# A nanobody against a Collinsella nucleotide pyrophosphohydrolase

The starting design is a nanobody that sits against a mostly helical patch of its target, a nucleotide pyrophosphohydrolase from Collinsella.

Target sequence: MTRVKLTSVRTFPHVAPNKPQALKVLEEASETVEACKKWLLADGFQKCNAEQVPADWADAEFNDLMDEIADTIQASCNLAAALGVEDLTPYLARCEERNRHRGRYDE

Starting nanobody: QVQLQESGGGLVQAGGSLRLSCVASGRIDDDYLMVWFRQAPGKERKFVAAILDDKTRYAESVKGRFTISRDNAKNTVHLQMNSLKPEDTAVYYCHSYHTITGAQYWGKGTQVTVSS

Here is the predicted structure of the unmutated complex.
């Protein structure tokens, strides 16, 4: 069973339960997609042309992609905090159960 | 089963321009990494430019002078080469890599010769 470790996320002091706050989630997710495209170019080139480039050719793009993933998590947690939610654990557990029922895990 | 055919090479004076084309026999979509390489006589093949979806990357030696683009409707990738130098003289090869399946294909190359 593969898991991604996630600790608590410090939220921003000035959040509000409004459309702009929800739009930040869309913005960060869109930036994640753009960063993923850049990483795919760099990683794909590295995989098929390793003798042309150093071993760390795609490292910057990988780190940028991780940064955008973190920003997307931050934006989602800010929205949760704006709605008065401090603990996503029960919601994440429900999400995992739904995905298990949908057959997304090899169980 | 993608075949790649380069065209547009030729002889040009320094400072001139050429536009290379690489036509694919099968459908190329946004999951294909398309790359131009070049090989000068007696030298190793070197990266020139790459495109995946709307993202591009260039070798430092060609930045600002060369532009890679794709036309998915025509299954074609282009390399616009401006401000050409004698050092750009090489056989230019088109290469494709499918980022999901790992399939790779090479063209036969087109000669570019830049006279001083």
């Amino acid at each position: 069973m593969t898991r991604v470790k996630l600790t608590s996320v410090r939220t921003f002091p000035h959040v509000a339960p409004n459309k702009p706050q929800a739009l930040k989630v869309l913005e960060e997710a869109s930036e994640t997609v753009e960063a993923c495209k850049k990483w795919l170019l760099a990683d794909g080139f590295q995989k098929c042309n390793a003798e042309q480039v150093p071993a760390d050719w795609a490292d910057a793009e990988f780190n940028d992609l991780m940064d955008e993933i973190a920003d997307t998590i931050q934006a989602s947690c800010n929205l949760a905090a704006a709605l008065g939610v401090e603990d996503l654990t029960p919601y994440l557990a429900r999400c995992e159960e739904r995905n298990r029922h949908r057959g997304r895990y090899d169980e | 089963q993608v075949q790649l055919q380069e065209s547009g090479g030729g002889l040009v004076q320094a400072g001139g321009s050429l536009r290379l084309s690489c036509v694919a026999s099968g459908r190329i979509d946004d999951d294909y990494l398309m790359v131009w390489f070049r090989q000068a006589p007696g030298k190793e093949r070197k990266f020139v430019a790459a495109i995946l979806d709307d993202k591009t990357r260039y070798a430092e030696s060609v930045k600002g002078r060369f532009t890679i683009s794709r036309d998915n409707a025509k299954n074609t990738v282009h390399l616009q080469m401006n401000s050409l130098k004698p050092e750009d003289t090489a056989v230019y090869y088109c290469h494709s890599y499918h980022t999901i399946t790992g399939a790779q294909y090479w063209g036969k190359g087109t000669q570019v010769t830049v006279s001083s």

Residues are numbered sequentially along each chain, not by an antibody scheme. All structures and binding outcomes here are computed, and none is measured.

The binder's L33, V35, F37 and F47 gather around target F45, while its H95 and Y97 meet target C48. The CDR2 loop covers target L40 and L41 and forms salt bridges to target E34, K37 and E61. Each round alters the best design so far, called the template.

## CDR2 beside the target helix

Q: Is A50K expected to keep, gain or lose binding?

A: It is likely to lose a great deal, and the template stays. Binder A50, in CDR2, only grazes target L41, and with lysine the model finds no reliable placement. A charge is probably costly in this nonpolar spot.

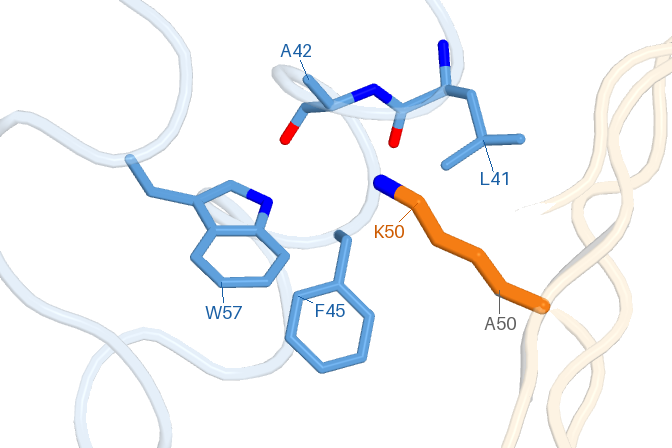
A50K laid onto the earlier pose near target L41, F45 and W57, with the old side chain gray, the new one orange and target residues blue. Only one of the repeated predictions is pictured each time, with dashes for its possible hydrogen bonds; only those that persist from model to model count as bonds in the text.

Q: Does D53Y strengthen, weaken or preserve binding?

A: It strengthens it, by this estimate, and joins the template. The CDR2 aspartate forms a salt bridge with target K37. Tyrosine gives that up but still rests against K37, and its broad ring may suit the lysine's hydrocarbon stem.

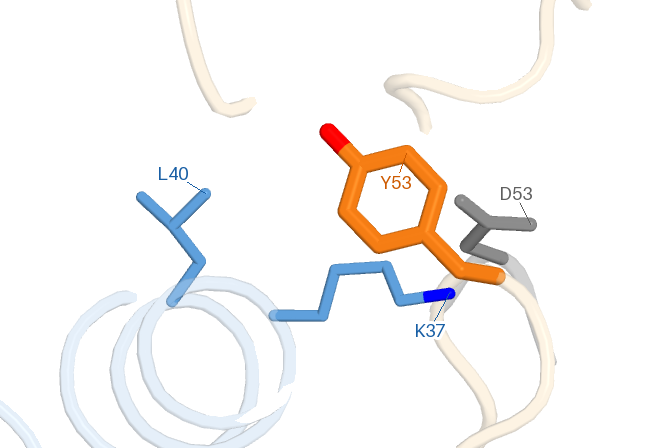
D53Y with target K37 and L40.

Q: Does the A50L variant bind more tightly than the template?

A: Yes, it is predicted to, and the change is kept. Where alanine brushes target L41, leucine lies against both L41 and F45, probably filling spare nonpolar space. Nearby, binder F47 gains target W57, while binder R57 leaves target L41.

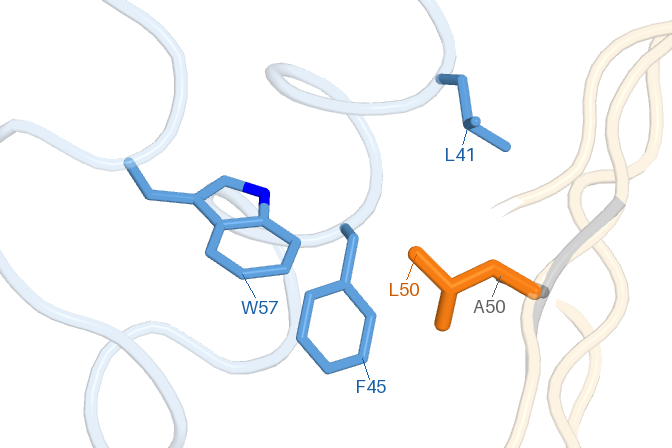
A50L with target L41, F45 and W57.

## CDR3 and the middle of the interface

Q: What is expected of Y97H?

A: A large loss of binding is likely, so tyrosine stays. In CDR3 it lies over target G44 and C48, whereas the histidine variant has no dependable pose. The smaller, more polar ring may cover this surface poorly.

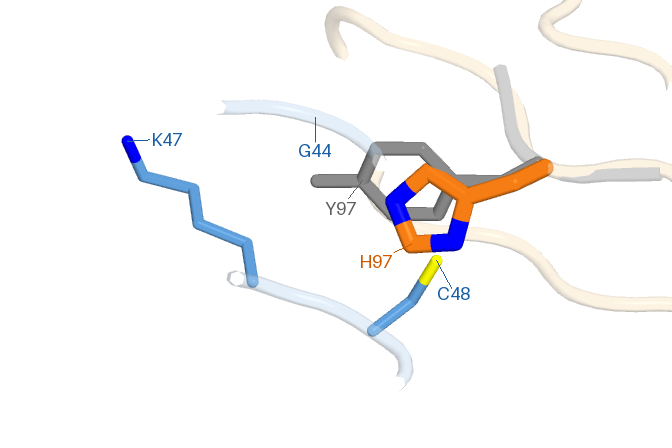
Y97H laid onto the earlier pose near target G44, K47 and C48.

Q: What is the best estimate for L50R?

A: Predicted binding weakens sharply, and L50 stays. Leucine's contacts with target L41 and F45 give way to an uncertain pose. As with lysine, a long, charged side chain seems unsuited to this hydrophobic site.

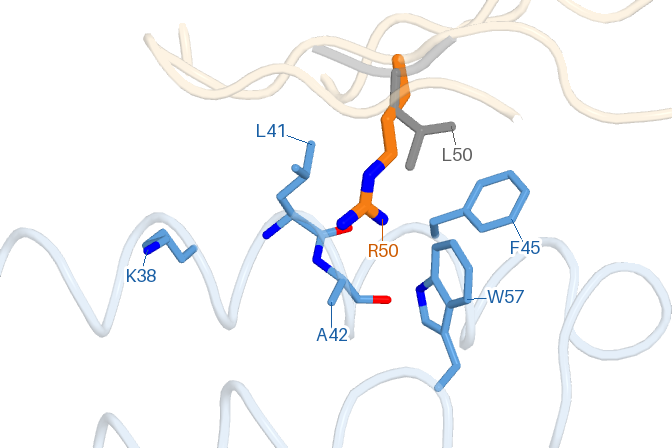
L50R laid onto the earlier pose near target L41, F45 and W57.

## Across the binding loops

Q: Do V35T, L52R, K55V and H98N together give tighter binding?

A: Yes, by prediction, and all four enter the template. In CDR1, T35 keeps valine's contact with target F45. In CDR2, R52 only skims target L40 and L41, which leucine lies firmly against. V55 gives up lysine's salt bridge to target E34, keeps target K37 and K38, and adds L41. Position 98, in CDR3, makes no steady contact either way.

Elsewhere, binder L33 gains target L41 and binder Y53 gains target L40, while binder F37 loses target N49 and binder Y97 loses target G44. No single change can be given the credit.

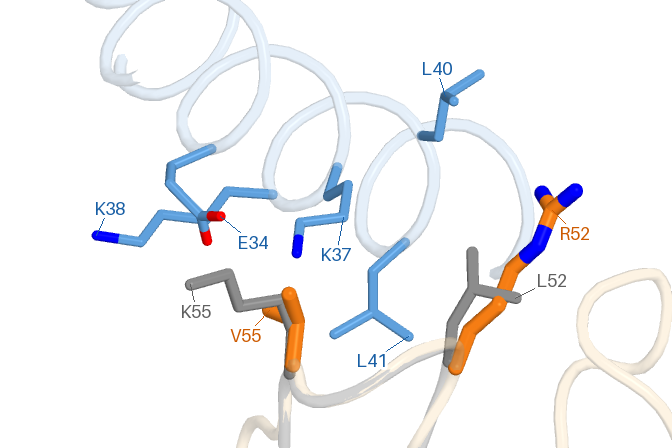
K55V and L52R with target E34, K37, K38, L40 and L41.

Q: Is the combination of L50A, V55K, R57L and N98H expected to keep, gain or lose binding?

A: It is likely to lose heavily, and none is kept. The model cannot place this variant with confidence. Three changes restore starting residues, undoing the L50 and V55 side chains that meet target L41. The fourth removes CDR2's R57, which lies against target W57, hydrogen-bonds to its backbone and forms a salt bridge with target E61. That loss is a plausible cause, but it is not isolated.

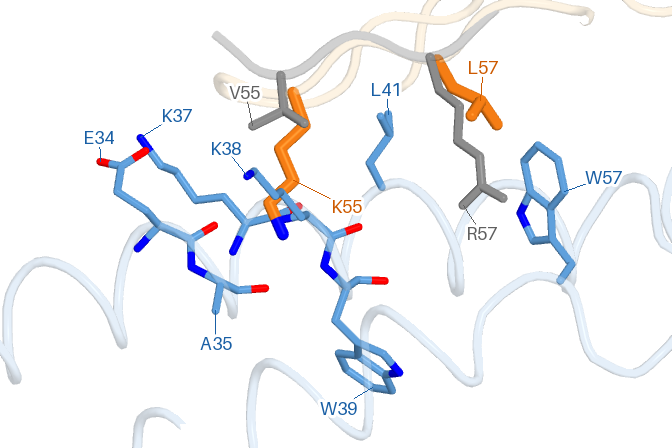
R57L and V55K laid onto the earlier pose near target E34, K37, K38, L41 and W57.

## CDR2 from target E34 to E61

Q: Does D54S strengthen, weaken or preserve binding?

A: It weakens it greatly, by this estimate, so D54 stays. The aspartate sits near the like charge of target E34 but forms a salt bridge with target K37. Serine yields no trustworthy pose, suggesting that the bridge outweighs the repulsion.

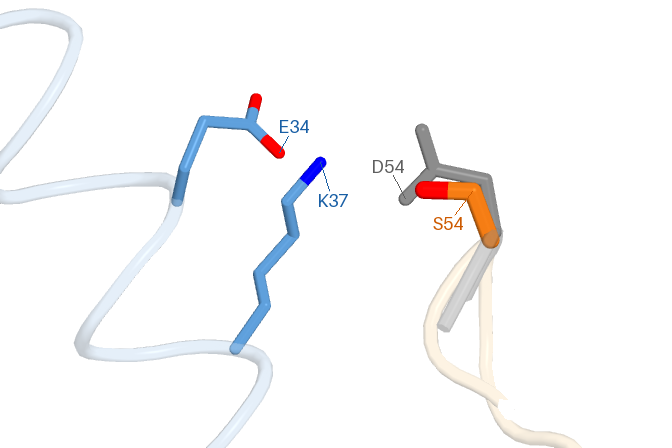
D54S laid onto the earlier pose near target E34 and K37.

Q: Does V55I bind more tightly than the template?

A: No, predicted binding is essentially unchanged, and valine stays. Isoleucine meets the same target residues, K37, K38 and L41, and binder R52 settles against target L41. The extra carbon apparently fits but adds little.

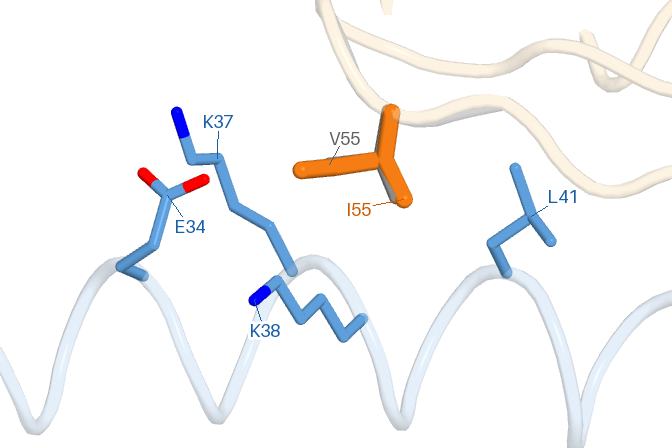
V55I with target E34, K37, K38 and L41.

Q: How is Y53D expected to affect binding?

A: A loss is likely, and tyrosine stays. Y53 covers target K37 and L40, whereas aspartate scarcely reaches K37 and does not recover its original salt bridge. Binder R52 and R57 gain target L41, binder Q104 gains target C48, and binder L33 loses target G44. The new contacts apparently do not make up for the ring.

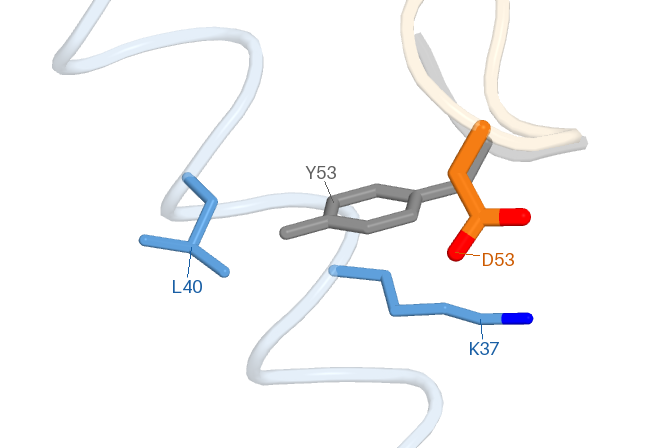
Y53D with target K37 and L40.

Q: What is the best estimate for V55S?

A: Predicted binding is far weaker, so V55 remains. Valine nestles against target K37, K38 and L41, but serine leaves the pose unresolved. Valine, isoleucine and even the original lysine offer hydrocarbon surface that serine lacks, which may be what this site needs.

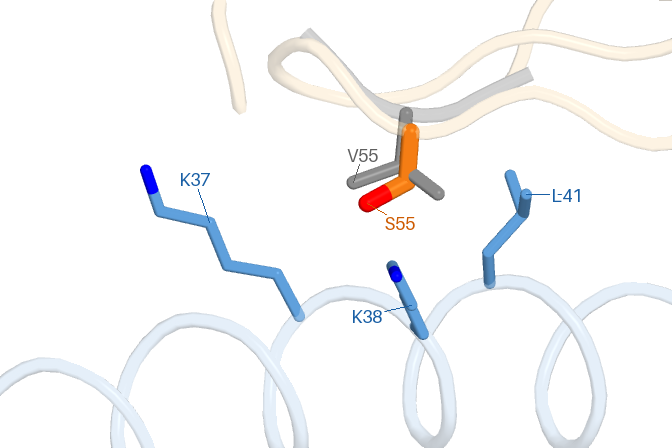
V55S with target K37, K38 and L41.

Q: Does the R57W variant bind more tightly?

A: No, it is predicted to bind much more weakly, with no convincing placement, and arginine stays. Tryptophan cannot reproduce the salt bridge to target E61 and may also lose the hydrogen bond to the backbone of target W57. Those polar contacts probably matter, which also fits the round containing R57L.

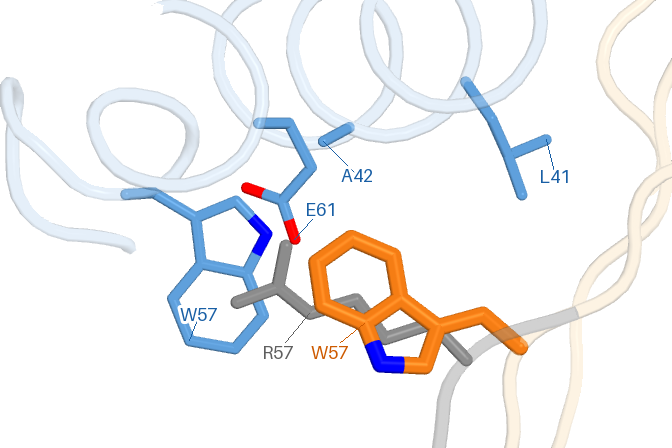
Binder R57W with target L41, A42, W57 and E61.

## CDR1 over target L41, G44 and F45

Q: Is L33R expected to keep, gain or lose binding?

A: It is likely to lose much of it, and leucine stays. Binder L33 fits against target L41, G44 and F45, while the arginine variant cannot be placed reliably. Burying a long, charged side chain there is probably unfavorable.

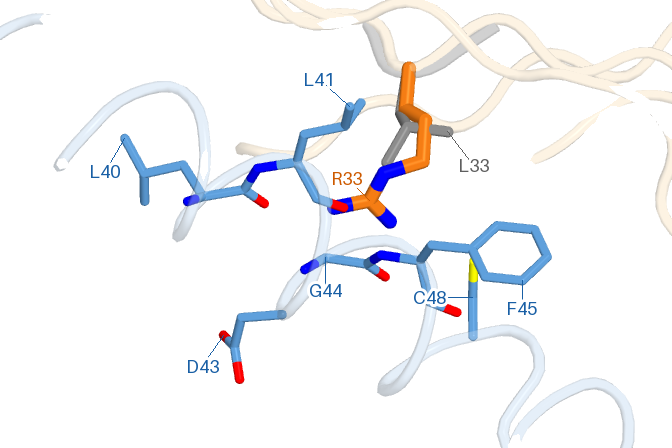
L33R laid onto the earlier pose near target L41, G44 and F45.

Q: Does L33F strengthen, weaken or preserve binding?

A: It weakens it, by this estimate, and is not kept. Phenylalanine touches the same target residues as leucine, so the contacts do not explain the drop. The rigid ring may simply fit less well.

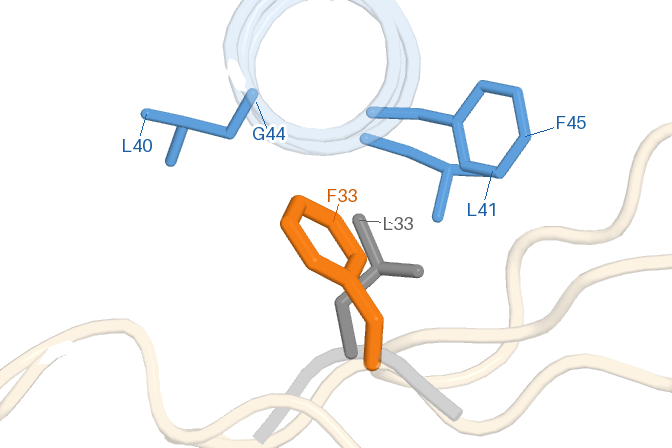
L33F with target L40, L41, G44 and F45.

## CDR2 at target K37 and L40

Q: Does Y53R bind more tightly than the template?

A: No, predicted binding is far weaker, and Y53 stays. Tyrosine's contacts with target K37 and L40 give way to an uncertain pose. Arginine's positive charge may be repelled by K37.

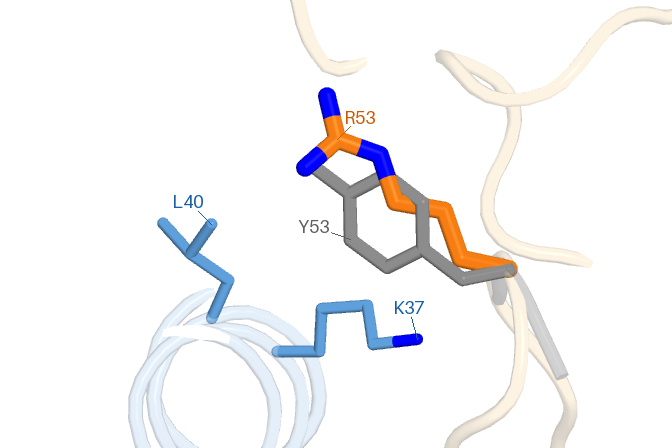
Y53R laid onto the earlier pose near target K37 and L40.

Q: What is expected of Y53T?

A: A large loss is likely, with no dependable pose, so the template stands. Threonine is probably too short to cover target K37 and L40. It also lacks the negative charge that may explain why aspartate fares less badly.

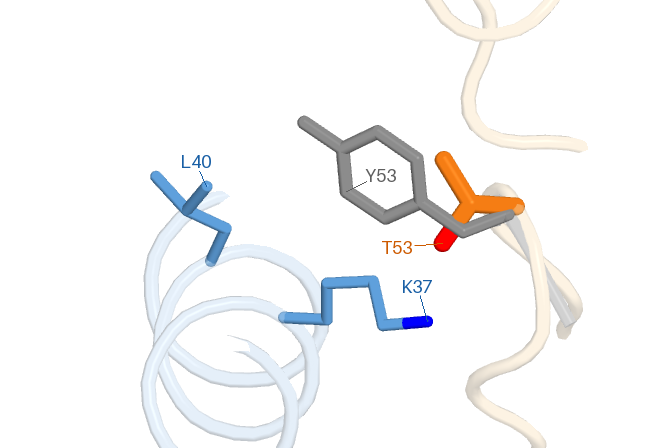
Y53T laid onto the earlier pose near target K37 and L40.

## The whole interface

The best design carries V35T, A50L, L52R, D53Y, K55V and H98N. It has a confidently modelled interface and is predicted to bind far better than the start.

Final nanobody: QVQLQESGGGLVQAGGSLRLSCVASGRIDDDYLMTWFRQAPGKERKFVALIRYDVTRYAESVKGRFTISRDNAKNTVHLQMNSLKPEDTAVYYCHSYNTITGAQYWGKGTQVTVSS

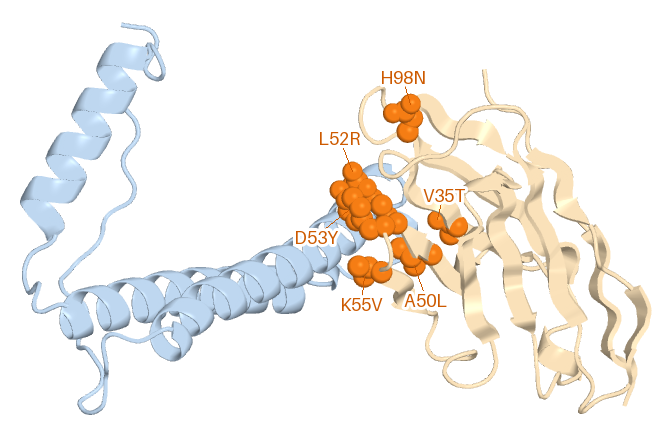
The final complex, with the target pale blue, the binder pale orange and side chains that differ from the start as orange spheres.

The predictions favor well-fitted nonpolar cover for target L41 and F45: leucine at binder positions 33 and 50, alongside the framework's F37 and F47. They favor tyrosine at binder 53 over target K37 and L40, valine or isoleucine at binder 55, and tyrosine at binder 97 against target C48. Around this core, they favor keeping binder D54 paired with target K37, and binder R57 with target W57 and E61.

They disfavor positive charge at binder 33, 50 and 53, phenylalanine at 33, aspartate or threonine at 53, serine at 54 or 55, tryptophan at 57 and histidine at 97.